# An antibody Fv against a bacterial antibiotic biosynthesis monooxygenase

## The starting design and its site

The starting design was a 220-residue antibody Fv that sat on a largely helical face of a bacterial antibiotic biosynthesis monooxygenase. All structures, and all gains, losses and ties in binding, were computed rather than measured.

Target sequence: MNNNTTSTQSKAPLRGLGVLEVAILNVKAGLSADFEIAFSEAQKIISSMEGYISHQLQKCVEVENKYILLVNWETLEAHTEGFRGSTAYQEWKKLLHHFYDPFPTVEHFTKVEG

Starting design: VH: DVQLQESGPSLVKPSQTLSLTCSVTGDSITKDAWSWIRKFPGNRLEYMGYVYKTGVAYYNPSLKSRISITRDTSKNQYYLDLNSVTTEDTATYYCANWDLDYWGQGTLVTVSA VL: DIVLTQSPATLSVTPGNSVSLSCRASQSVVKMLHWYQQKSHESPRLLIKAASTLMSGIPSRFSGSGSGTDFTLSINSVETEDFGMYFCQQSFGEPPTFGGGTKLEIK

This is the structural model for those sequences.
Amino acid sequence: MNNNTTSTQSKAPLRGLGVLEVAILNVKAGLSADFEIAFSEAQKIISSMEGYISHQLQKCVEVENKYILLVNWETLEAHTEGFRGSTAYQEWKKLLHHFYDPFPTVEHFTKVEG
Amino acid sequence: DVQLQESGPSLVKPSQTLSLTCSVTGDSITKDAWSWIRKFPGNRLEYMGYVYKTGVAYYNPSLKSRISITRDTSKNQYYLDLNSVTTEDTATYYCANWDLDYWGQGTLVTVSA
Amino acid sequence: DIVLTQSPATLSVTPGNSVSLSCRASQSVVKMLHWYQQKSHESPRLLIKAASTLMSGIPSRFSGSGSGTDFTLSINSVETEDFGMYFCQQSFGEPPTFGGGTKLEIK
Repeated sequence: MNNNTTSTQSKAPLRGLGVLEVAILNVKAGLSADFEIAFSEAQKIISSMEGYISHQLQKCVEVENKYILLVNWETLEAHTEGFRGSTAYQEWKKLLHHFYDPFPTVEHFTKVEG
Repeated sequence: DVQLQESGPSLVKPSQTLSLTCSVTGDSITKDAWSWIRKFPGNRLEYMGYVYKTGVAYYNPSLKSRISITRDTSKNQYYLDLNSVTTEDTATYYCANWDLDYWGQGTLVTVSA
Repeated sequence: DIVLTQSPATLSVTPGNSVSLSCRASQSVVKMLHWYQQKSHESPRLLIKAASTLMSGIPSRFSGSGSGTDFTLSINSVETEDFGMYFCQQSFGEPPTFGGGTKLEIK
């Protein structure tokens, strides 16, 4: 929606594209179906955020009730300050945080230059 | 327009279960998440947990093994149960909505032999 | 848990003067810091949400500022109805936490 990169007037490719948020989610036993339903609602919140690019929720093949959440952001701050500091994030918490045990560690990754 | 009211005993003996009711009027509890908060002597406030509209609850880790928050949608009420209380659980207990902008009046519960 | 430290513990003021109340967080809460007033025998009343948003029905003499770790509630020209306890509360981390409070009293 917004485009922070439009502040430059260079034809050169934009630097520092994308930051990947990664979280391993351990959902309470017996609640995975309910979690997936709740996530289908919650994903509308995160996908409307400034700086959001895309996301995937993937279910672990080997371990029940385990998921990986991958979210691409334009910048680290779009996630850590923009989303995390928003009233929209409070609704995200309400929908999802009661599902996790333990609460996930969230990490961020950037592409390694080839 | 939303109103919350706590009810329950004002005196509970150590090792017993503290049980409180929050009655909600002006809106349906099936549409939001609903919280319990307590205020200790000396003005320390502690967020205890919430129950979501599906019945699944979040609990402050400090209380996890002792706390249960449940609801009865037909009565538009939700409940706090706190097990194995000690005198350190003496506090004023409040119910509140998710955003913590609507609070009940508060009920003082004293834990004493 | 995110610790919120309020200062001073007690603030004595003559009505008509202005005051500032401080809340410091042990780690950044961005702007997810809220201010409550609580008078004797009453429940907490939300004054300011998200650091600076004044709630409907709250007098304009109240204002909030700050972000990150340092926050201020300001009351311009204190009135007698303003005396009581003031608490900050953060909703950034889990669990939500409250500060220890500042008692605003008549000088």

Numbering is sequential along each chain. H: and L: mark the binder's heavy and light chains, and unprefixed residues belong to the target.

The heavy chain lay along Lys93, Lys94 and His98, with tyrosines from CDR-H2 gathered around His98. H:Asp32 formed a salt bridge with Lys94, as did the framework residue H:Lys64 with Asp101. The light chain covered Glu81 to Gln90 and reached Lys93 and His97 through L:Glu94. Each new design was made from the best so far, the incumbent, and compared with it.

## CDR-H1, CDR-H2 and the light-chain flank

The first design combined H:Tyr50Thr + H:Tyr58Phe + L:Phe92Glu + L:Gly93Val. Both tyrosines had rested on His98, with H:Tyr50 also hydrogen-bonding to it; L:Phe92 had lain against Arg84, and L:Gly93 had grazed Lys93. The design was predicted to bind less avidly than the incumbent. L:Glu92 formed a salt bridge with Arg84, but H:Thr50 made no lasting contact, H:Phe58 shifted to Phe103, and several light-chain contacts lapsed. Uncovering His98 may have cost more than the new charge pair returned.

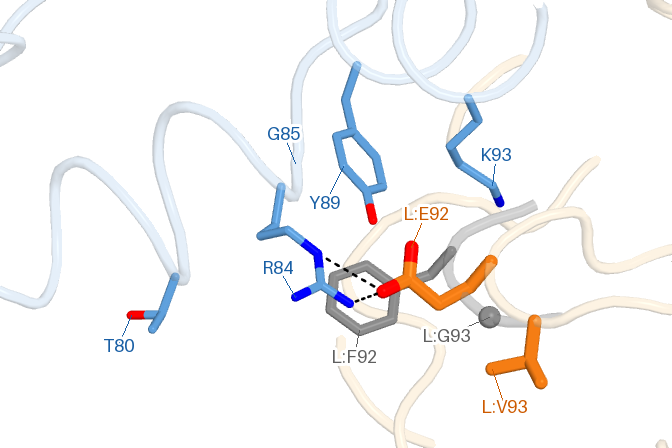
L:Phe92Glu + L:Gly93Val near Arg84 and Lys93, with old side chains in gray, new ones in orange and target residues in blue. Throughout, dashed lines are the polar contacts of just the one model drawn; only those that persist from model to model count as bonds in the text.

H:Tyr52His replaced a ring that lay across Lys94 and His98. The binder ended up with worse predicted binding. The histidine kept both contacts and hydrogen-bonded to His98 and the Lys94 backbone, while H:Tyr50 lost its bond to His98. The new bonds may have come at the expense of a better one.

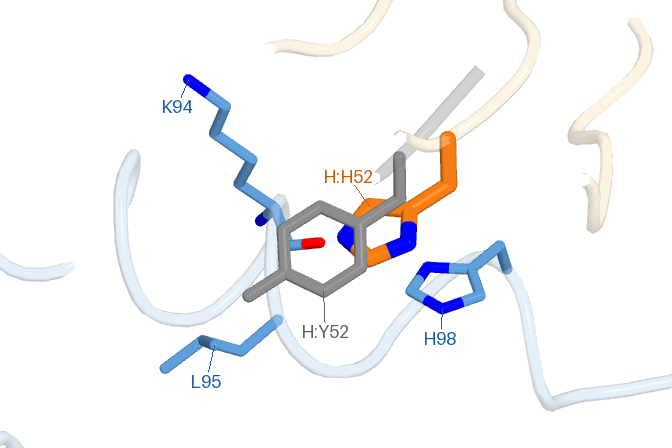
H:Tyr52His beside Lys94, Leu95 and His98.

H:Asp32Ala + H:Tyr52Asn + L:Met32Ile + L:Phe92Asn altered, respectively, the salt bridge to Lys94, the ring on Lys94 and His98, the contact with Gly85, Ser86 and Gln90, and the ring on Arg84. This design fell far short of the incumbent in the predictions. It could not be placed reliably on the target, perhaps because both chains gave up support at once.

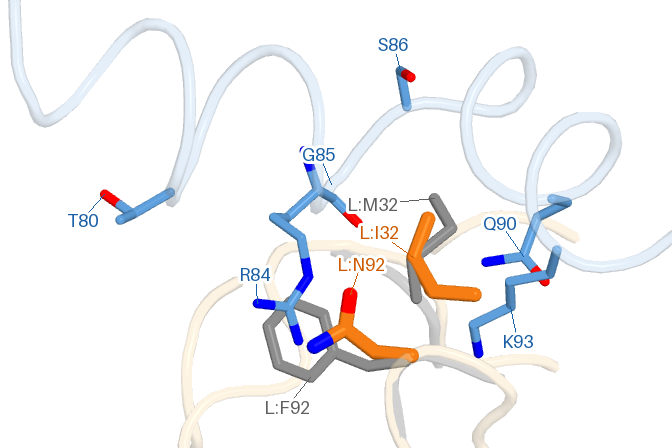
L:Phe92Asn + L:Met32Ile, overlaid on the earlier design's pose, near Arg84, Gly85, Ser86 and Gln90.

H:Ala33Val enlarged a small CDR-H1 residue that touched Lys94. With it in place, the modelled binding was much worse. No dependable binding mode emerged, suggesting too little room for a branched side chain.

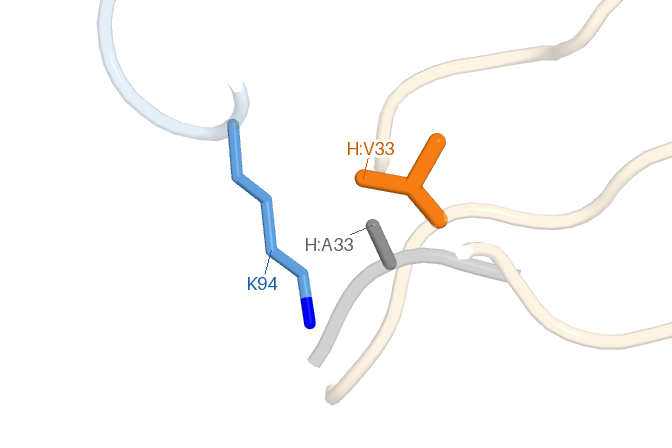
H:Ala33Val next to Lys94.

## CDR-L3 near Arg84 and Lys93

L:Gly93Tyr put a ring where glycine had only brushed Lys93. The design was expected to bind far less avidly than the incumbent. Its placement was uncertain; the loop may need glycine's small size or backbone freedom.

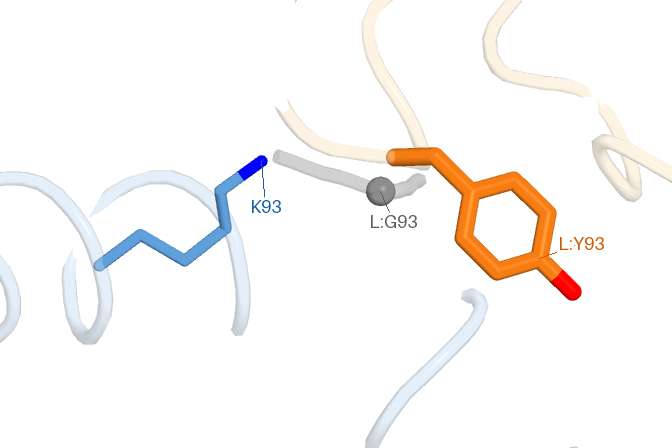
L:Gly93Tyr next to Lys93.

L:Phe92Tyr added a hydroxyl to the ring resting on Arg84. Predicted binding improved, and this design became the incumbent. The tyrosine stayed on Arg84, bonded to it through its own backbone, and hydrogen-bonded to the backbone of Thr80. L:Ser91 also gained a bond to Gln90. The hydroxyl probably supplied a polar anchor without sacrificing aromatic packing.

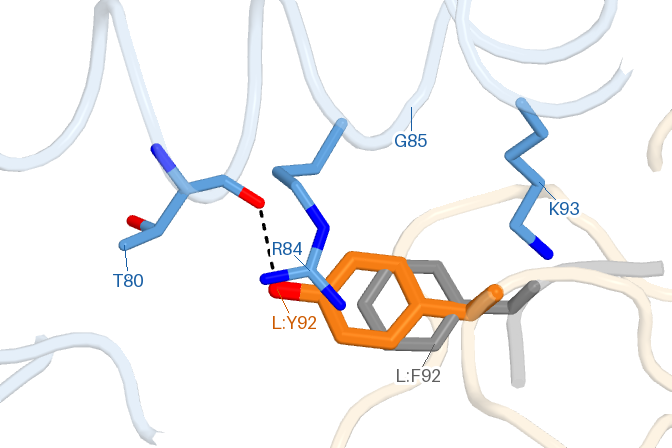
L:Phe92Tyr with Thr80, Arg84, Gly85 and Lys93.

## The Lys93 to His98 face and the light-chain rim

In the new incumbent, H:Tyr50 lay against His98 and hydrogen-bonded to its side chain and to the backbones of Lys93 and His98, whereas L:Ser28 had no stable contact. H:Tyr50Glu + L:Ser28Arg changed both. The design was computed to underperform the incumbent by a wide margin. It found no convincing pose, and the lost tyrosine was the likelier cause, although the swaps were not separated.

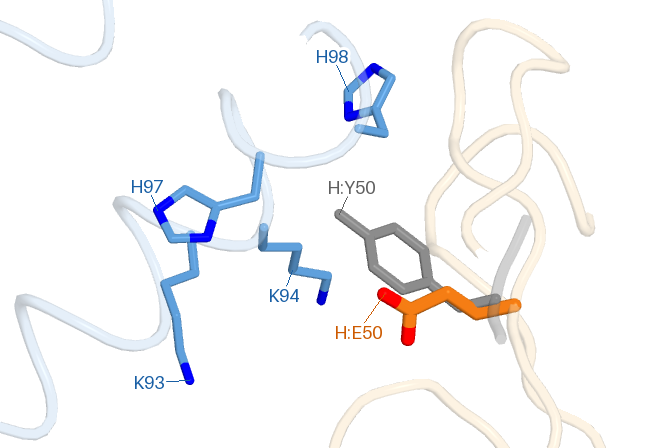
H:Tyr50Glu near Lys93, Lys94, His97 and His98.

H:Asp99Glu lengthened a CDR-H3 acid that had no consistent partner on the target. The binder plausibly bound about as well as before, according to the predictions, and the incumbent stayed. The glutamate found no partner either. H:Ala33 lost touch with Lys94 and H:Tyr50 lost its bonds to the target backbone, with no evident cost.

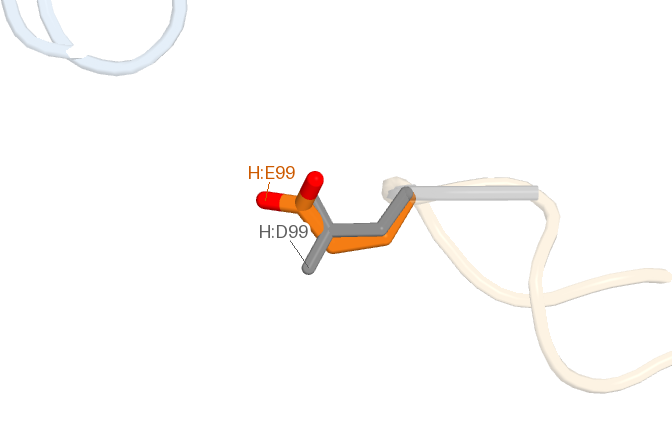
H:Asp99Glu, with no target residue close enough to be drawn.

H:Tyr50His exchanged the tyrosine bonded to Lys93 and His98 for a smaller polar ring. The design was predicted to bind much less avidly. No reliable pose remained, possibly because histidine could not reach as far as the tyrosine hydroxyl.

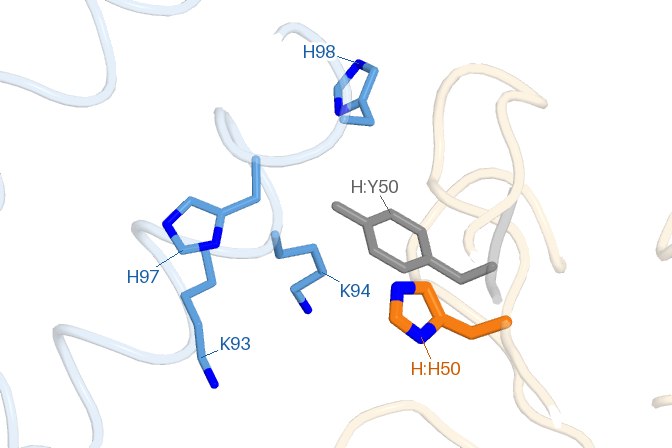
H:Tyr50His near Lys93, Lys94, His97 and His98.

H:Trp98Phe + L:Val30Ala trimmed the ring lying on Lys93 and Lys94 and the residue touching Glu81 and Gly85. The binder ended up better in computed binding, and both swaps were carried forward. H:Phe98 still met both lysines, while L:Ala30 kept only Glu81. Smaller side chains may have eased the fit, but the contacts did not explain the gain or show which swap produced it.

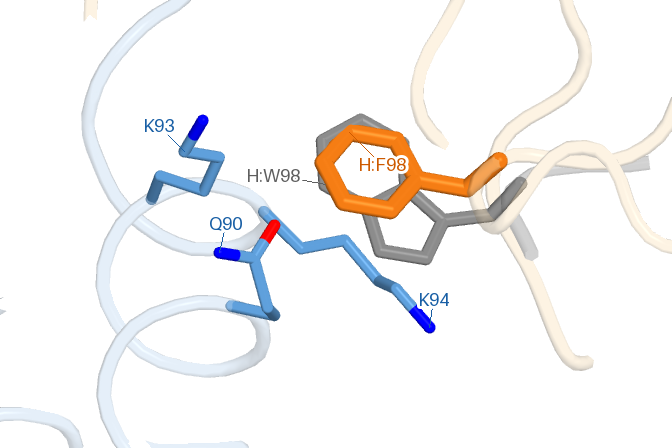
H:Trp98Phe with Gln90, Lys93 and Lys94.

H:Tyr50Leu put a purely hydrophobic side chain in place of the ring that covered His98 and bonded to it and to Lys93. The design trailed the incumbent badly in the predictions. Its orientation on the target was unresolved, which suggested that hydrophobic bulk alone was insufficient.

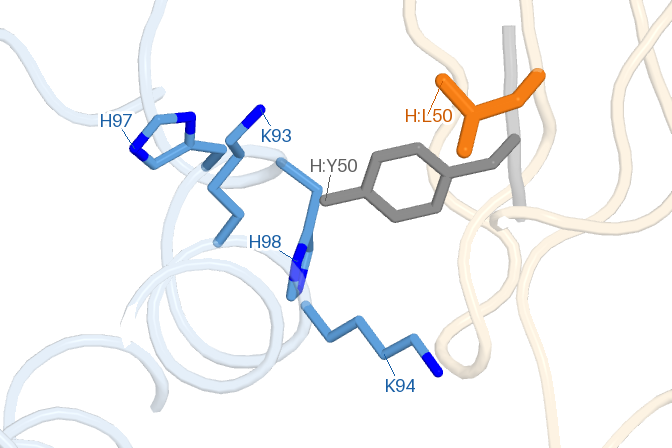
H:Tyr50Leu near Lys93, Lys94, His97 and His98.

## Heavy and light loops around the helical face

H:Tyr52Gln + H:Ala57Arg + H:Tyr58His + L:Ser28Thr came next. H:Tyr52 had covered Lys94 and His98, H:Ala57 had bonded to Lys28 through its backbone, H:Tyr58 had touched His98, and L:Ser28 had skimmed Glu81. With these swaps, modelled binding was much worse. H:Gln52 bonded to His98 and the Lys94 backbone, H:Arg57 and H:His58 kept the earlier contacts, and L:Thr28 bonded to Glu81. However, H:Ala33 left Lys94, and H:Tyr50 lost its bonds to the Lys93 backbone and the His98 side chain. As with H:His52, a new polar partner for His98 may have displaced H:Tyr50.

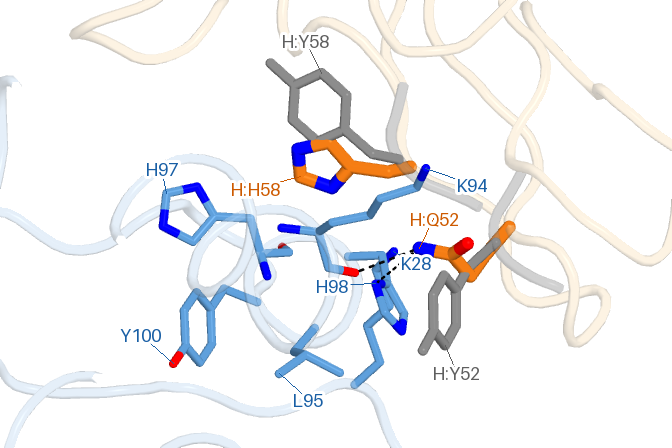
H:Tyr52Gln + H:Tyr58His near Lys28, Lys94, Leu95 and His98.

H:Trp34Tyr + H:Asp99Glu + L:Thr53Glu + L:Pro96Asp changed residues with no lasting target contact, apart from a glancing one between H:Asp99 and Gln90. The design was expected to bind more avidly and became the incumbent. H:Glu99 now formed a salt bridge with Lys94, despite the like charge of nearby Glu91, and L:Asp96 formed one with Lys93. H:Tyr34 and L:Glu53 stayed out of contact, while H:Tyr50 gained a bond to the Lys94 backbone and H:Tyr52 reached Leu95. Pairing the lysines with acids was a plausible source of the gain, but H:Asp99Glu alone had earlier been neutral, so no single swap could be credited.

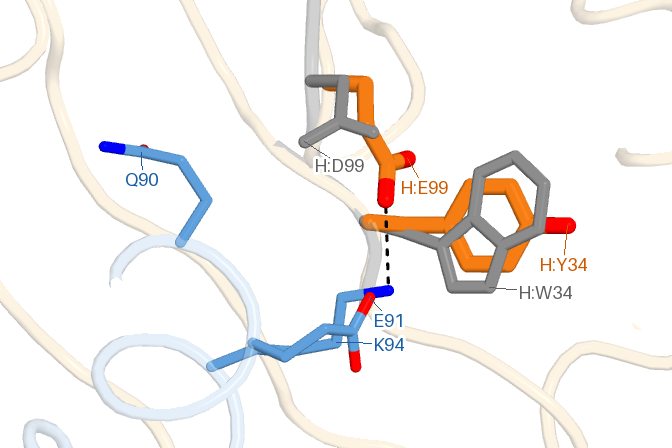
H:Asp99Glu + H:Trp34Tyr near Gln90, Glu91 and Lys94.

H:Tyr50Lys replaced the tyrosine that now bonded to the backbones of Lys93, Lys94 and His98 as well as the His98 side chain. Predicted binding dropped sharply. The complex could not be modelled with confidence; a flexible cation beside the target's lysines was probably a poor substitute for the ring and its hydroxyl.

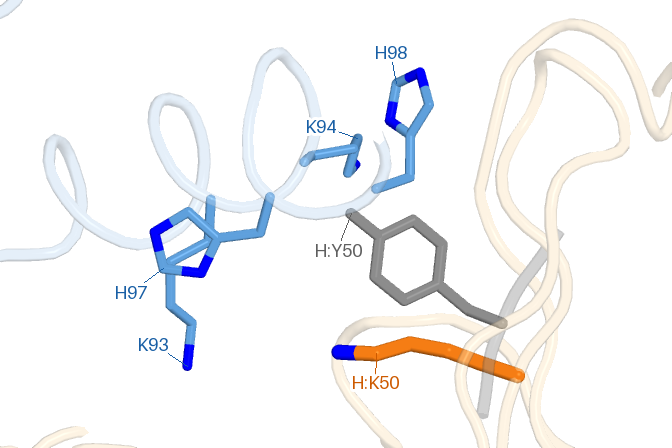
H:Tyr50Lys near Lys93, Lys94, His97 and His98.

H:Tyr58Phe + L:Tyr92His altered a ring on His98 and the ring that touched and bonded to both Thr80 and Arg84. The design was computed to fall well behind the incumbent. H:Phe58 stayed on His98 and L:His92 kept Arg84, but the Thr80 contacts vanished. So did the salt bridge from L:Glu94 to Lys93 and the bond from H:Tyr50 to Lys94. Losing Thr80 fitted the earlier benefit of L:Tyr92, although H:Phe58 may have contributed.

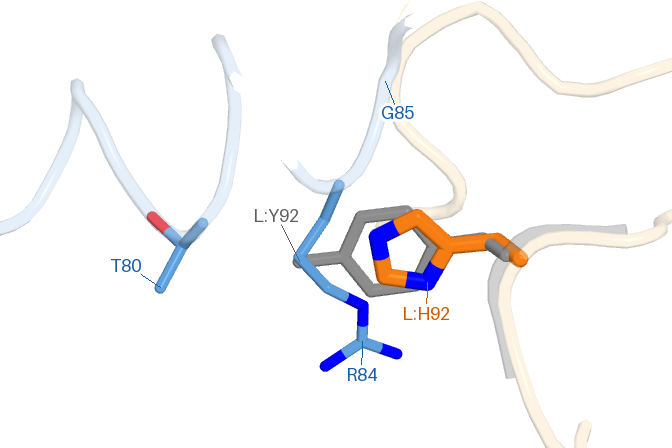
L:Tyr92His with Thr80, Arg84 and Gly85.

H:Val56Ala + H:Phe98Trp + H:Glu99Asp + L:Ser91Asp changed, respectively, the contact with Leu31 and His98, the ring on both lysines, an acid paired with Lys94, and a residue bonded to Gln90 and Lys93. Binding was much worse in the predictions, and the incumbent stayed. H:Trp98 and L:Asp91 kept their predecessors' contacts, but H:Ala56 lost Leu31 and H:Asp99 lost Lys94. H:Tyr50 also shed its bonds to the Lys94 backbone and the His98 side chain. These losses probably added up.

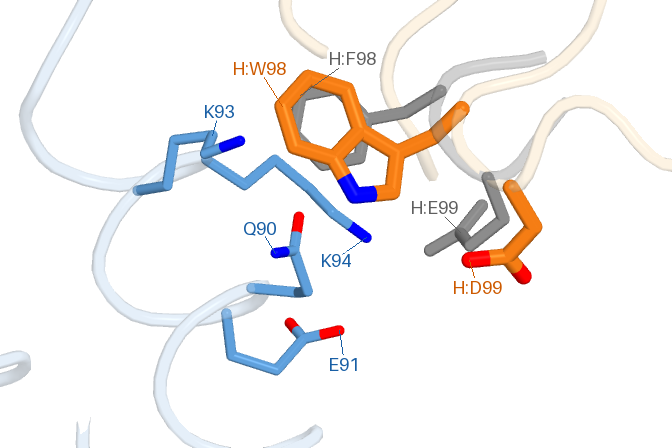
H:Phe98Trp + H:Glu99Asp near Gln90, Glu91, Lys93 and Lys94.

## The assembled interface

The best design overall carried H:Trp34Tyr + H:Trp98Phe + H:Asp99Glu + L:Val30Ala + L:Thr53Glu + L:Phe92Tyr + L:Pro96Asp. It was predicted to bind far better than the start, with a confidently modelled interface.

Final design: VH: DVQLQESGPSLVKPSQTLSLTCSVTGDSITKDAYSWIRKFPGNRLEYMGYVYKTGVAYYNPSLKSRISITRDTSKNQYYLDLNSVTTEDTATYYCANFELDYWGQGTLVTVSA VL: DIVLTQSPATLSVTPGNSVSLSCRASQSVAKMLHWYQQKSHESPRLLIKAASELMSGIPSRFSGSGSGTDFTLSINSVETEDFGMYFCQQSYGEPDTFGGGTKLEIK

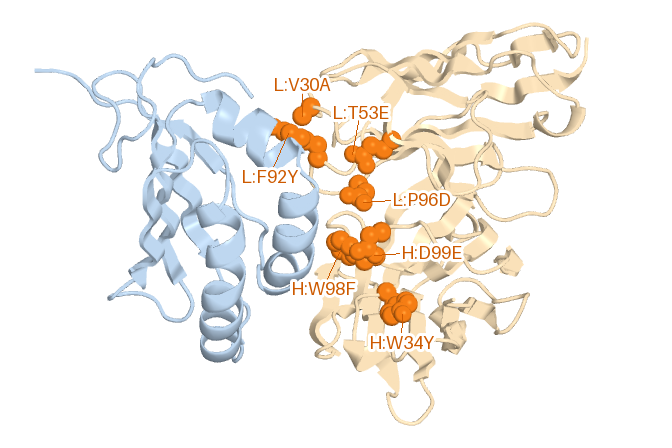
The whole final complex, with the target in pale blue, the binder in pale orange and side chains that differ from the start as orange spheres.

The predictions favored tyrosines against the His98 patch, above all at H:50, where every design with a replacement fared worse. Tyrosine was also preferred at H:52, and at L:92, where it covered Arg84 and reached the Thr80 backbone. Lys93 and Lys94 appeared best served by a ring against their side chains, H:Phe98, and acids near their charged ends: H:Asp32, H:Glu99, L:Glu94 and L:Asp96. The support for H:Phe98, H:Glu99 and L:Asp96 came only from combined swaps.

The predictions argued against enlarging H:Ala33 or L:Gly93, and against trading the interface tyrosines for smaller polar residues. An added hydrogen bond or salt bridge was generally a poor bargain when it came with weaker contacts between H:Tyr50 and His98.